Tuning a minibinder against a DUF2147 protein

The target is a DUF2147 domain-containing protein from Candidatus Yanofskybacteria, or possibly one domain of it.

Target sequence: MKKEYFLKCWVGPGMFPDERSICFKDKDGNDISGFVWAGAVDEENGLVRVDICNETLDVFLVTNGGWELFMSRRVWVPKDAIVIKNKEK

Starting minibinder: GYREVAEKVRLLADAAGRQDKPKAVSYFSSEEDAKDFAREFVEVVSARVRGDSPMARRLREYLKILGEQADSYTAEELIPRFVALFHMFLAIQ

Modelled complex:
Amino acid sequence: MKKEYFLKCWVGPGMFPDERSICFKDKDGNDISGFVWAGAVDEENGLVRVDICNETLDVFLVTNGGWELFMSRRVWVPKDAIVIKNKEK
Amino acid sequence: GYREVAEKVRLLADAAGRQDKPKAVSYFSSEEDAKDFAREFVEVVSARVRGDSPMARRLREYLKILGEQADSYTAEELIPRFVALFHMFLAIQ
């Protein structure tokens, strides 16, 4: 059973058809936004697929491949901003 | 100028971060006001992009596209573009 992690976010249009913009708050309430691949985004539910790089008791350190390509960022977010889904093979 | 642009984009980003769509009437007095802001945004941000990294080149390309196409967007369509491009700009500073 493989888990997938999604970050709750606002979703808007990108500059290209295969992009979307996202915006969310980090652990300190700062606004973070950027462009991500449209395939990583669930627009209907306001979610973006992320990888978990680290965690503490209260927060996850997350990234998305698009952030690494465009922004080179890993961001700490509250654990309650993350939705976990079980992926079936 | 730049400080006024950055301040306004921060307000737009805060509204977007609450998972509410920012309403154009709350931030711009008209569609023309939003398009004037777009032209100023492109001008002042482009002037501050430094270097020739792949991300800096991509940001310049995006800013050029915004400048050319701003008149074809509504204010509500422009708002998420301002937010995303400004954050991309900050990431390379």

Every structure and effect below is a computed prediction, and none has been confirmed by experiment.

1. What does R81V do to binding? It is predicted to strengthen it. In the binder's fifth helix, arginine 81 lies against the target's P13 and M15 and hydrogen-bonds to the backbone of G14. Valine gives up that bond but keeps the nonpolar contacts, and the binder's Y73 and E77 now reach P13 as well, although contact with the target's M71 is lost. A compact, greasy side chain seems to suit this patch better than a long, charged one. This candidate becomes the reference, the best design so far, on which further substitutions are made and judged.

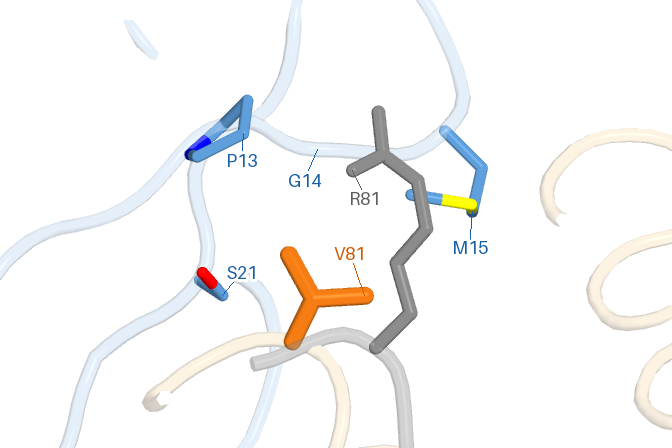
R81V beside the target's P13, G14 and M15, with the old side chain in gray, the new one in orange and target residues in blue. Dashes in these pictures mark polar contacts in a single prediction; the text counts only contacts that most of the models share.

2. Say we put K21E into the binder. Gain, loss, or no real change in binding? No real change is predicted. Lysine 21, in helix 2, rests against the target's W10, while glutamate finds no lasting partner. The binder's Q19 meanwhile picks up the target's C9. Either the lysine contact is worth little or the new one makes up for it. The reference stays as it is.

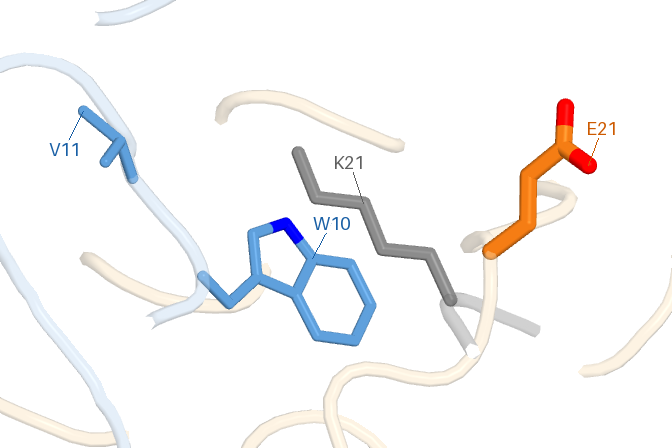
K21E near the target's W10 and V11.

3. What would you expect V81A to do to the strength of binding, if anything? Probably weaken it a great deal. With alanine here, the binder can no longer be placed on the target with confidence. Valine's branches lie against the target's P13 and M15, and a lone methyl group is presumably too short to fill that space. Valine stays.

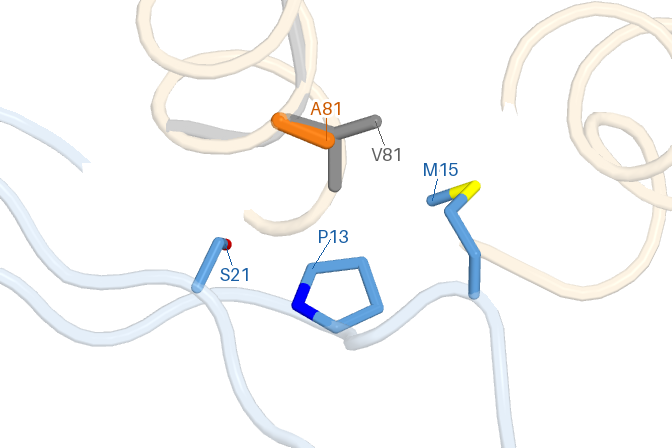
V81A alongside the target's P13, M15 and S21.

4. What does D14A do to binding? It weakens the predicted binding. Aspartate 14, in the binder's first helix, has mixed company: it forms a salt bridge with the target's K25 but also sits near the like-charged D31. Alanine removes attraction and repulsion together and only grazes D31. The salt bridge appears to be worth more than the repulsion costs, and the aspartate is kept.

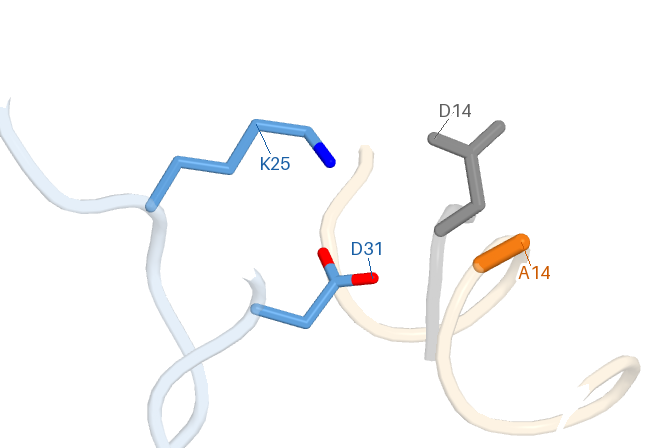
D14A with the target's K25 and D31.

5. Suppose we make I65V+V81R. Is that a gain, a loss, or neither? A predicted loss, and the binder's placement becomes uncertain. In the reference, I65 in helix 4 covers the target's M15 and F16, while V81 meets M15 and P13. Shortening the isoleucine may loosen the fit around M15, but restoring arginine also undoes the first candidate's gain, so I65V cannot take the blame alone. Neither is carried forward.

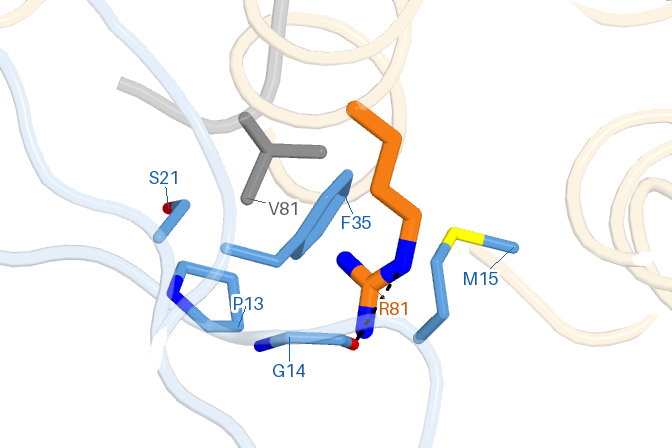
V81R, one half of the pair, near the target's P13, G14, M15 and F35.

6. How would you expect P80E to affect binding? It probably weakens it severely, and no reliable bound arrangement emerges. Proline 80, in the binder's fifth helix, nestles against the target's W10 and G12. Its rigid, nonpolar ring is a natural partner for tryptophan, whereas glutamate would bring a flexible, charged chain into the same tight spot. Losing proline might also alter the helix itself. The reference keeps P80.

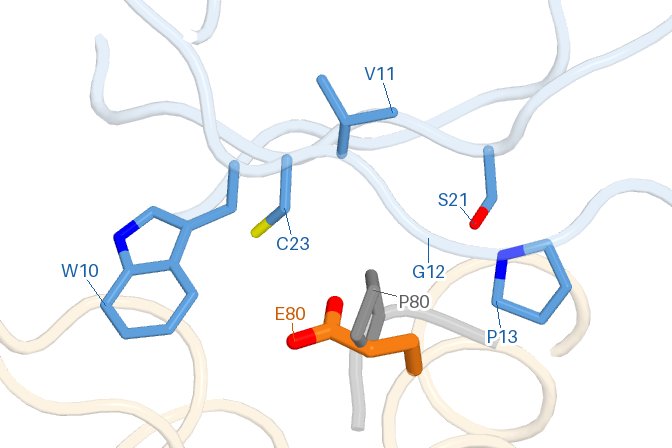
P80E facing the target's W10, V11, G12 and P13.

7. What does A16L+A84G do to binding? It sharply weakens the modelled binding, leaving no trustworthy picture of the complex. The binder's A16, in helix 1, fits against the target's W10 and C23, and its A84, in helix 5, lies over G34 and F35. Leucine could crowd the first site, while glycine strips a methyl group from the second and tends to destabilize helices. Either could be responsible, and both are dropped.

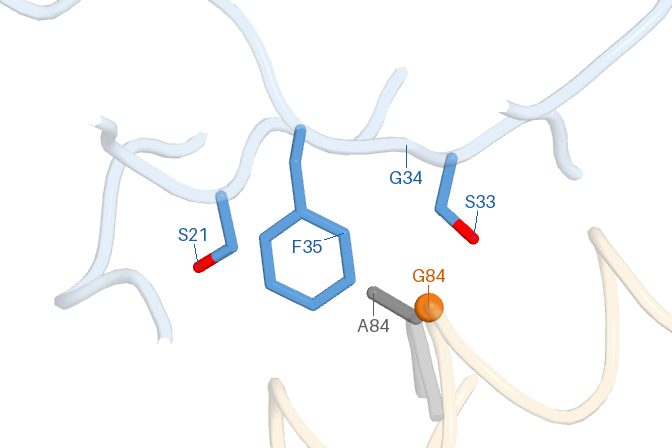
A84G, from this pair, over the target's S33, G34 and F35.

8. Say we build R58M+V81F into the binder. Gain, loss, or no real change? A predicted loss, even though both new side chains add contacts. In helix 4, methionine reaches the target's F70, where arginine had no regular partner. Phenylalanine keeps the target's P13 and M15 and adds G14 and F35. Elsewhere, though, the binder's D14 loses its salt bridge to K25, and its Y73 leaves P13. The large ring may nudge the binder out of position, but its effect cannot be separated from the methionine's. The reference is unchanged.

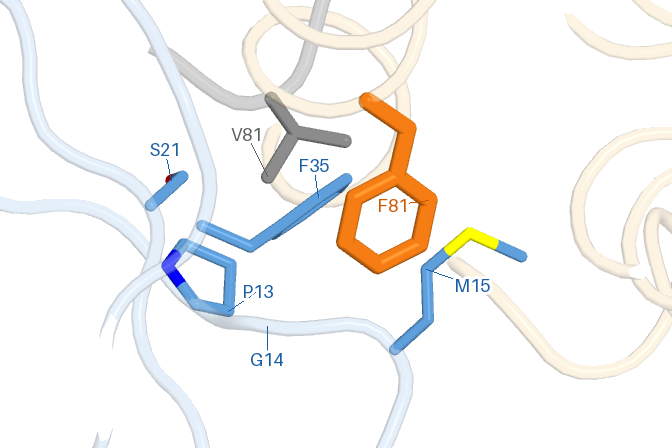
The V81F substitution among the target's P13, G14, M15 and F35.

9. What effect would you expect from L85W, if any? Probably weaker binding. Leucine 85, in helix 5, sits firmly against the target's F35, but the larger tryptophan hardly reaches that ring. The binder's H87 also loses the target's D31, though its Y73 gains M15. A broad, rigid indole apparently cannot settle where leucine does, so more hydrophobic surface buys nothing. Leucine remains.

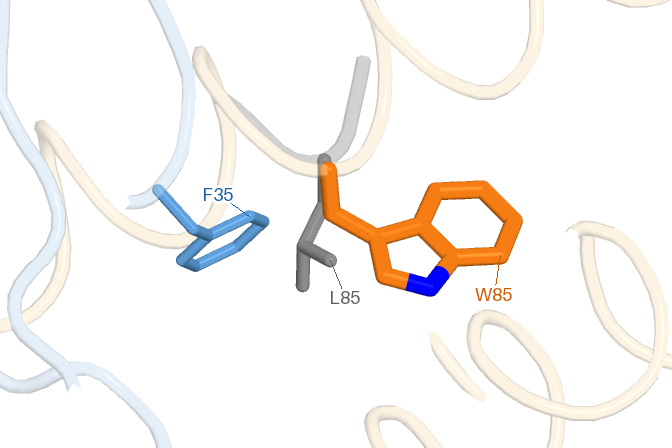
L85W next to the target's F35.

10. What does Y62K do to binding? It is predicted to strengthen it greatly. Tyrosine 62, in the binder's fourth helix, touches the target's M15, F16 and F35 and hydrogen-bonds to E19. Lysine lets go of F16, but its hydrocarbon stem still runs along M15 and F35, and its charged tip forms salt bridges with E19 and E68. That dual character likely suits a site where a greasy patch borders acidic residues. This candidate is the new reference.

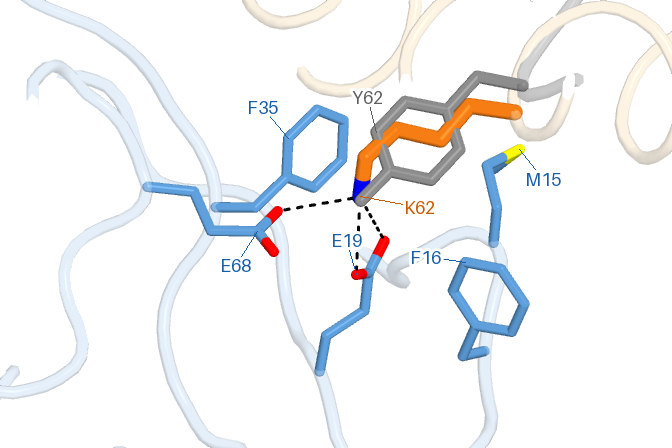
Y62K amid the target's M15, F16, E19, F35 and E68.

11. Suppose we introduce A16S+Y73H. Does binding gain, lose, or hold steady? It loses, by the prediction. Serine keeps alanine's contacts with the target's W10 and C23, but brings a hydroxyl into a largely nonpolar spot. In a binder loop, histidine still meets the target's P13 but lacks tyrosine's hydrogen bond to the G14 backbone. A salt bridge from the binder's R58 to the target's E19 also disappears. Either substitution could account for the decline, and neither is kept.

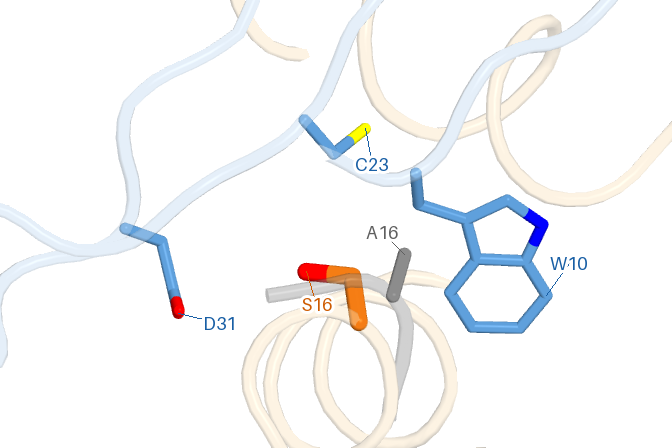
The A16S substitution by the target's W10, C23 and D31.

12. What would you expect A16E to do to the strength of binding? Probably reduce it. Glutamate only brushes the target's W10 and C23, where alanine fits closely, and the whole binder shifts. Some contacts form along helix 5, but the salt bridges from the binder's D14 to the target's K25 and from R58 to E19 break. Together with the leucine and serine candidates, this suggests that position 16 needs to be both small and nonpolar. Alanine stays.

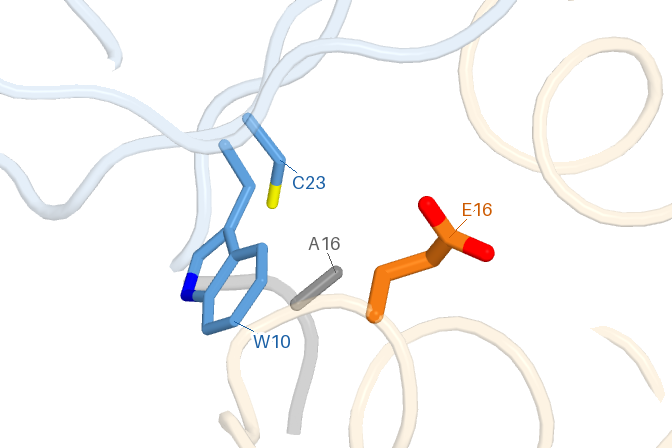
A16E opposite the target's W10 and C23.

13. What does E76D do to binding? It weakens the computed binding. Glutamate 76, in helix 5, makes only glancing contact with the target's W10, and the shorter aspartate has no persistent contact at all. The binder's A16 comes away from W10 too. Aspartate's poorer fit in helices might play a part, but so faint an original contact does not fully explain the result. The substitution is set aside.

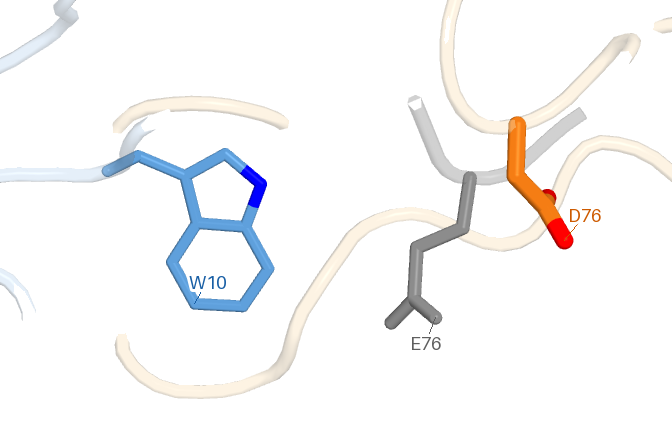
E76D in the vicinity of the target's W10.

14. Say we try G17S+A56E. Gain, loss, or no real change in binding? No real change is expected. In helix 1, glycine 17 just skims the target's F24 and K25, while serine rests against both and hydrogen-bonds to K25 and D31. Position 56, in helix 4, stays clear of the target with either side chain, and the binder's A91 loses the target's F70. The new hydrogen bonds bring no net benefit, perhaps because they only replace bonds to water. The reference stands.

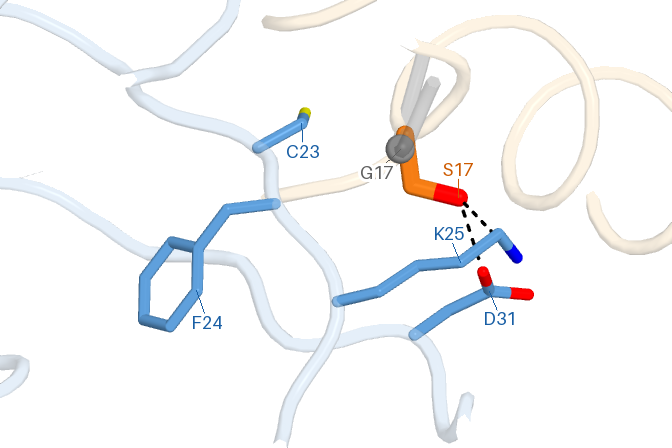
G17S, from this pair, beside the target's F24, K25 and D31.

15. How do you think K62V would affect binding? It probably weakens it substantially. Valine touches the target's M15 and F16, but it loses F35 and cannot form lysine's salt bridges with E19 and E68. The binder's Y73 also gives up its hydrogen bond to the target's G14. With tyrosine and valine both faring worse than lysine, the likely requirement is a positive charge on a long reach. K62 is retained.

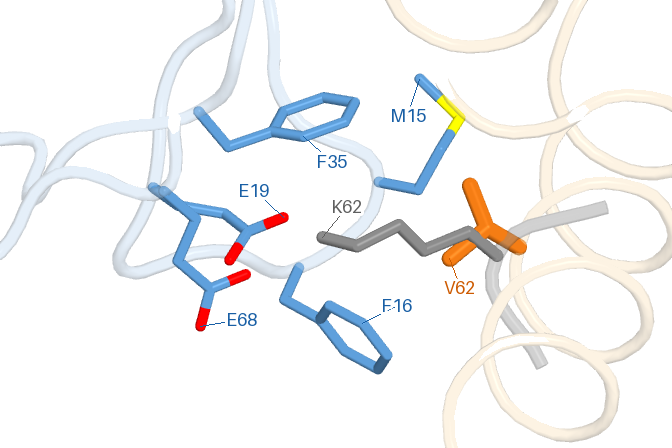
K62V with the target's M15, F16, E19, F35 and E68.

16. What does L66S do to binding? It greatly weakens the predicted binding, and where the binder sits becomes unclear. Leucine 66, in helix 4, has only a light touch on the target's M15, which hardly explains so large an effect. It may instead support the binder's own core, holding K62 and I65 in position in a way that a small, polar serine cannot. The reference keeps its leucine.

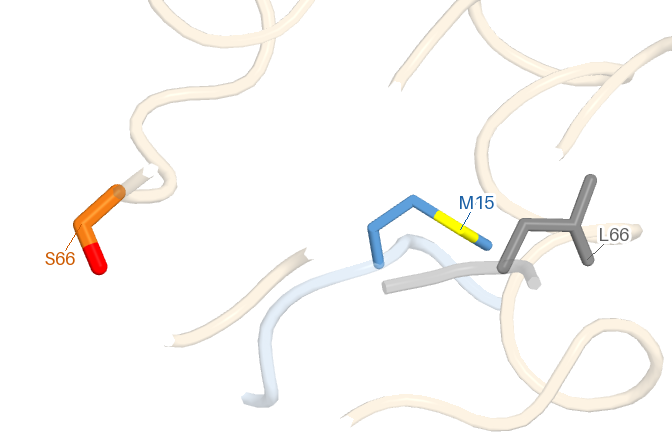
L66S near the target's M15, with the candidate overlaid on the reference's pose.

17. Suppose the binder carries E77W. Gain, loss, or much the same? A large predicted loss. Glutamate 77, in helix 5, leans on the target's P13, and tryptophan spreads further, across V11, G12, P13 and E43. Yet the binder's R58 loses its salt bridge to the target's E19, and its Y73 loses the hydrogen bond to G14. The bulky ring seems to win its contacts at the expense of better ones elsewhere, and it is not adopted.

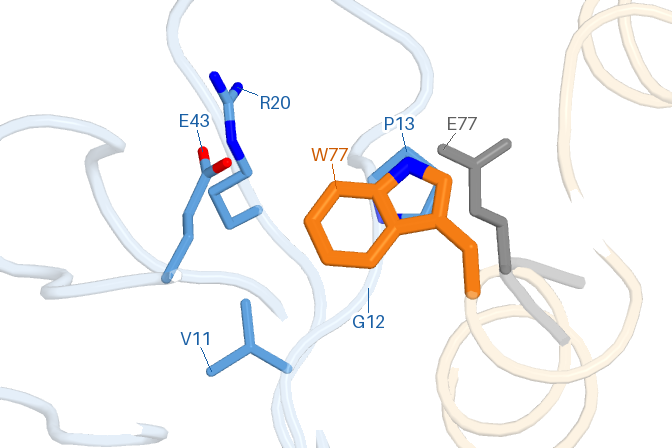
E77W alongside the target's V11, G12, P13 and E43.

18. What would you expect A15R+A84S to do to binding, if anything? Probably weaken it. At the binder's position 15, in helix 1, arginine skirts the target's W10 just as alanine does. Serine 84 remains against the target's G34 and F35 and adds hydrogen bonds to the backbone of I22 and G34. Those bonds may not repay the cost of burying a hydroxyl, although the arginine could equally be at fault. Both alanines stay.

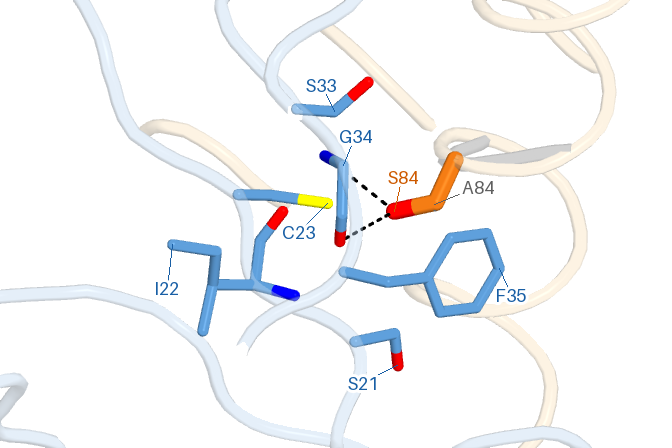
The A84S substitution among the target's I22, S33, G34 and F35.

19. What does Y27R+H87M do to binding? It is predicted to strengthen it markedly. In helix 5, histidine 87 touches the target's S33, while methionine lies along both S33 and D31. Position 27, in helix 2, has no stable contact with the target as either tyrosine or arginine. The binder's R18 also gains the target's K25, and its Q19 gains C9 and W10. Flexible methionine may fit this strand better, and arginine may act indirectly through the binder's fold, but neither is tested alone. The pair enters the reference together.

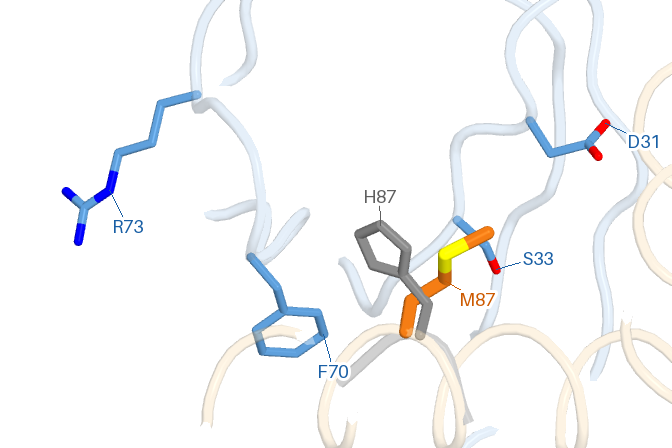
H87M, from this pair, by the target's D31 and S33.

The best design overall carries Y27R+Y62K+R81V+H87M. It is predicted to bind far better than the starting design, with a confidently modelled interface.

Final minibinder: GYREVAEKVRLLADAAGRQDKPKAVSRFSSEEDAKDFAREFVEVVSARVRGDSPMARRLREKLKILGEQADSYTAEELIPVFVALFMMFLAIQ

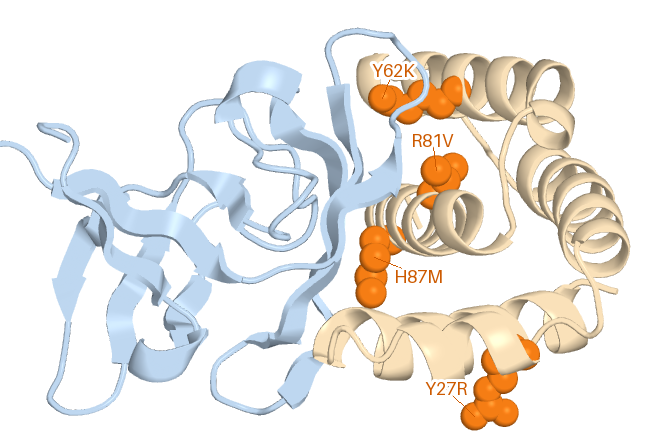
The whole final complex, with the target in pale blue, the binder in pale orange and the side chains that differ from the start as orange spheres.

So what does this target want from a binder? The predictions favor closely fitted nonpolar side chains across its W10, P13, M15 and F35. On the binder, that means proline at 80, a medium-sized branched residue such as valine at 81, leucine at 85 and a small alanine at 16. A84 and I65 also look worth keeping, though they change only in paired substitutions, and L66 matters despite its slight contact.

Around that patch, the predictions favor charges that find a partner: a long, positive lysine at binder position 62 for the target's E19 and nearby E68, and aspartate at 14 for its K25. They also favor methionine at 87, against the target's D31 and S33, with arginine at 27, but only as a pair.

The things to avoid, on this computed evidence, are acidic residues at binder positions 16 and 80, tryptophan at 77 or 85, and shrinking the side chains at 62, 66, 76 or 81 from their final forms. Extra contacts are no guarantee of better predicted binding, especially when making them breaks salt bridges elsewhere.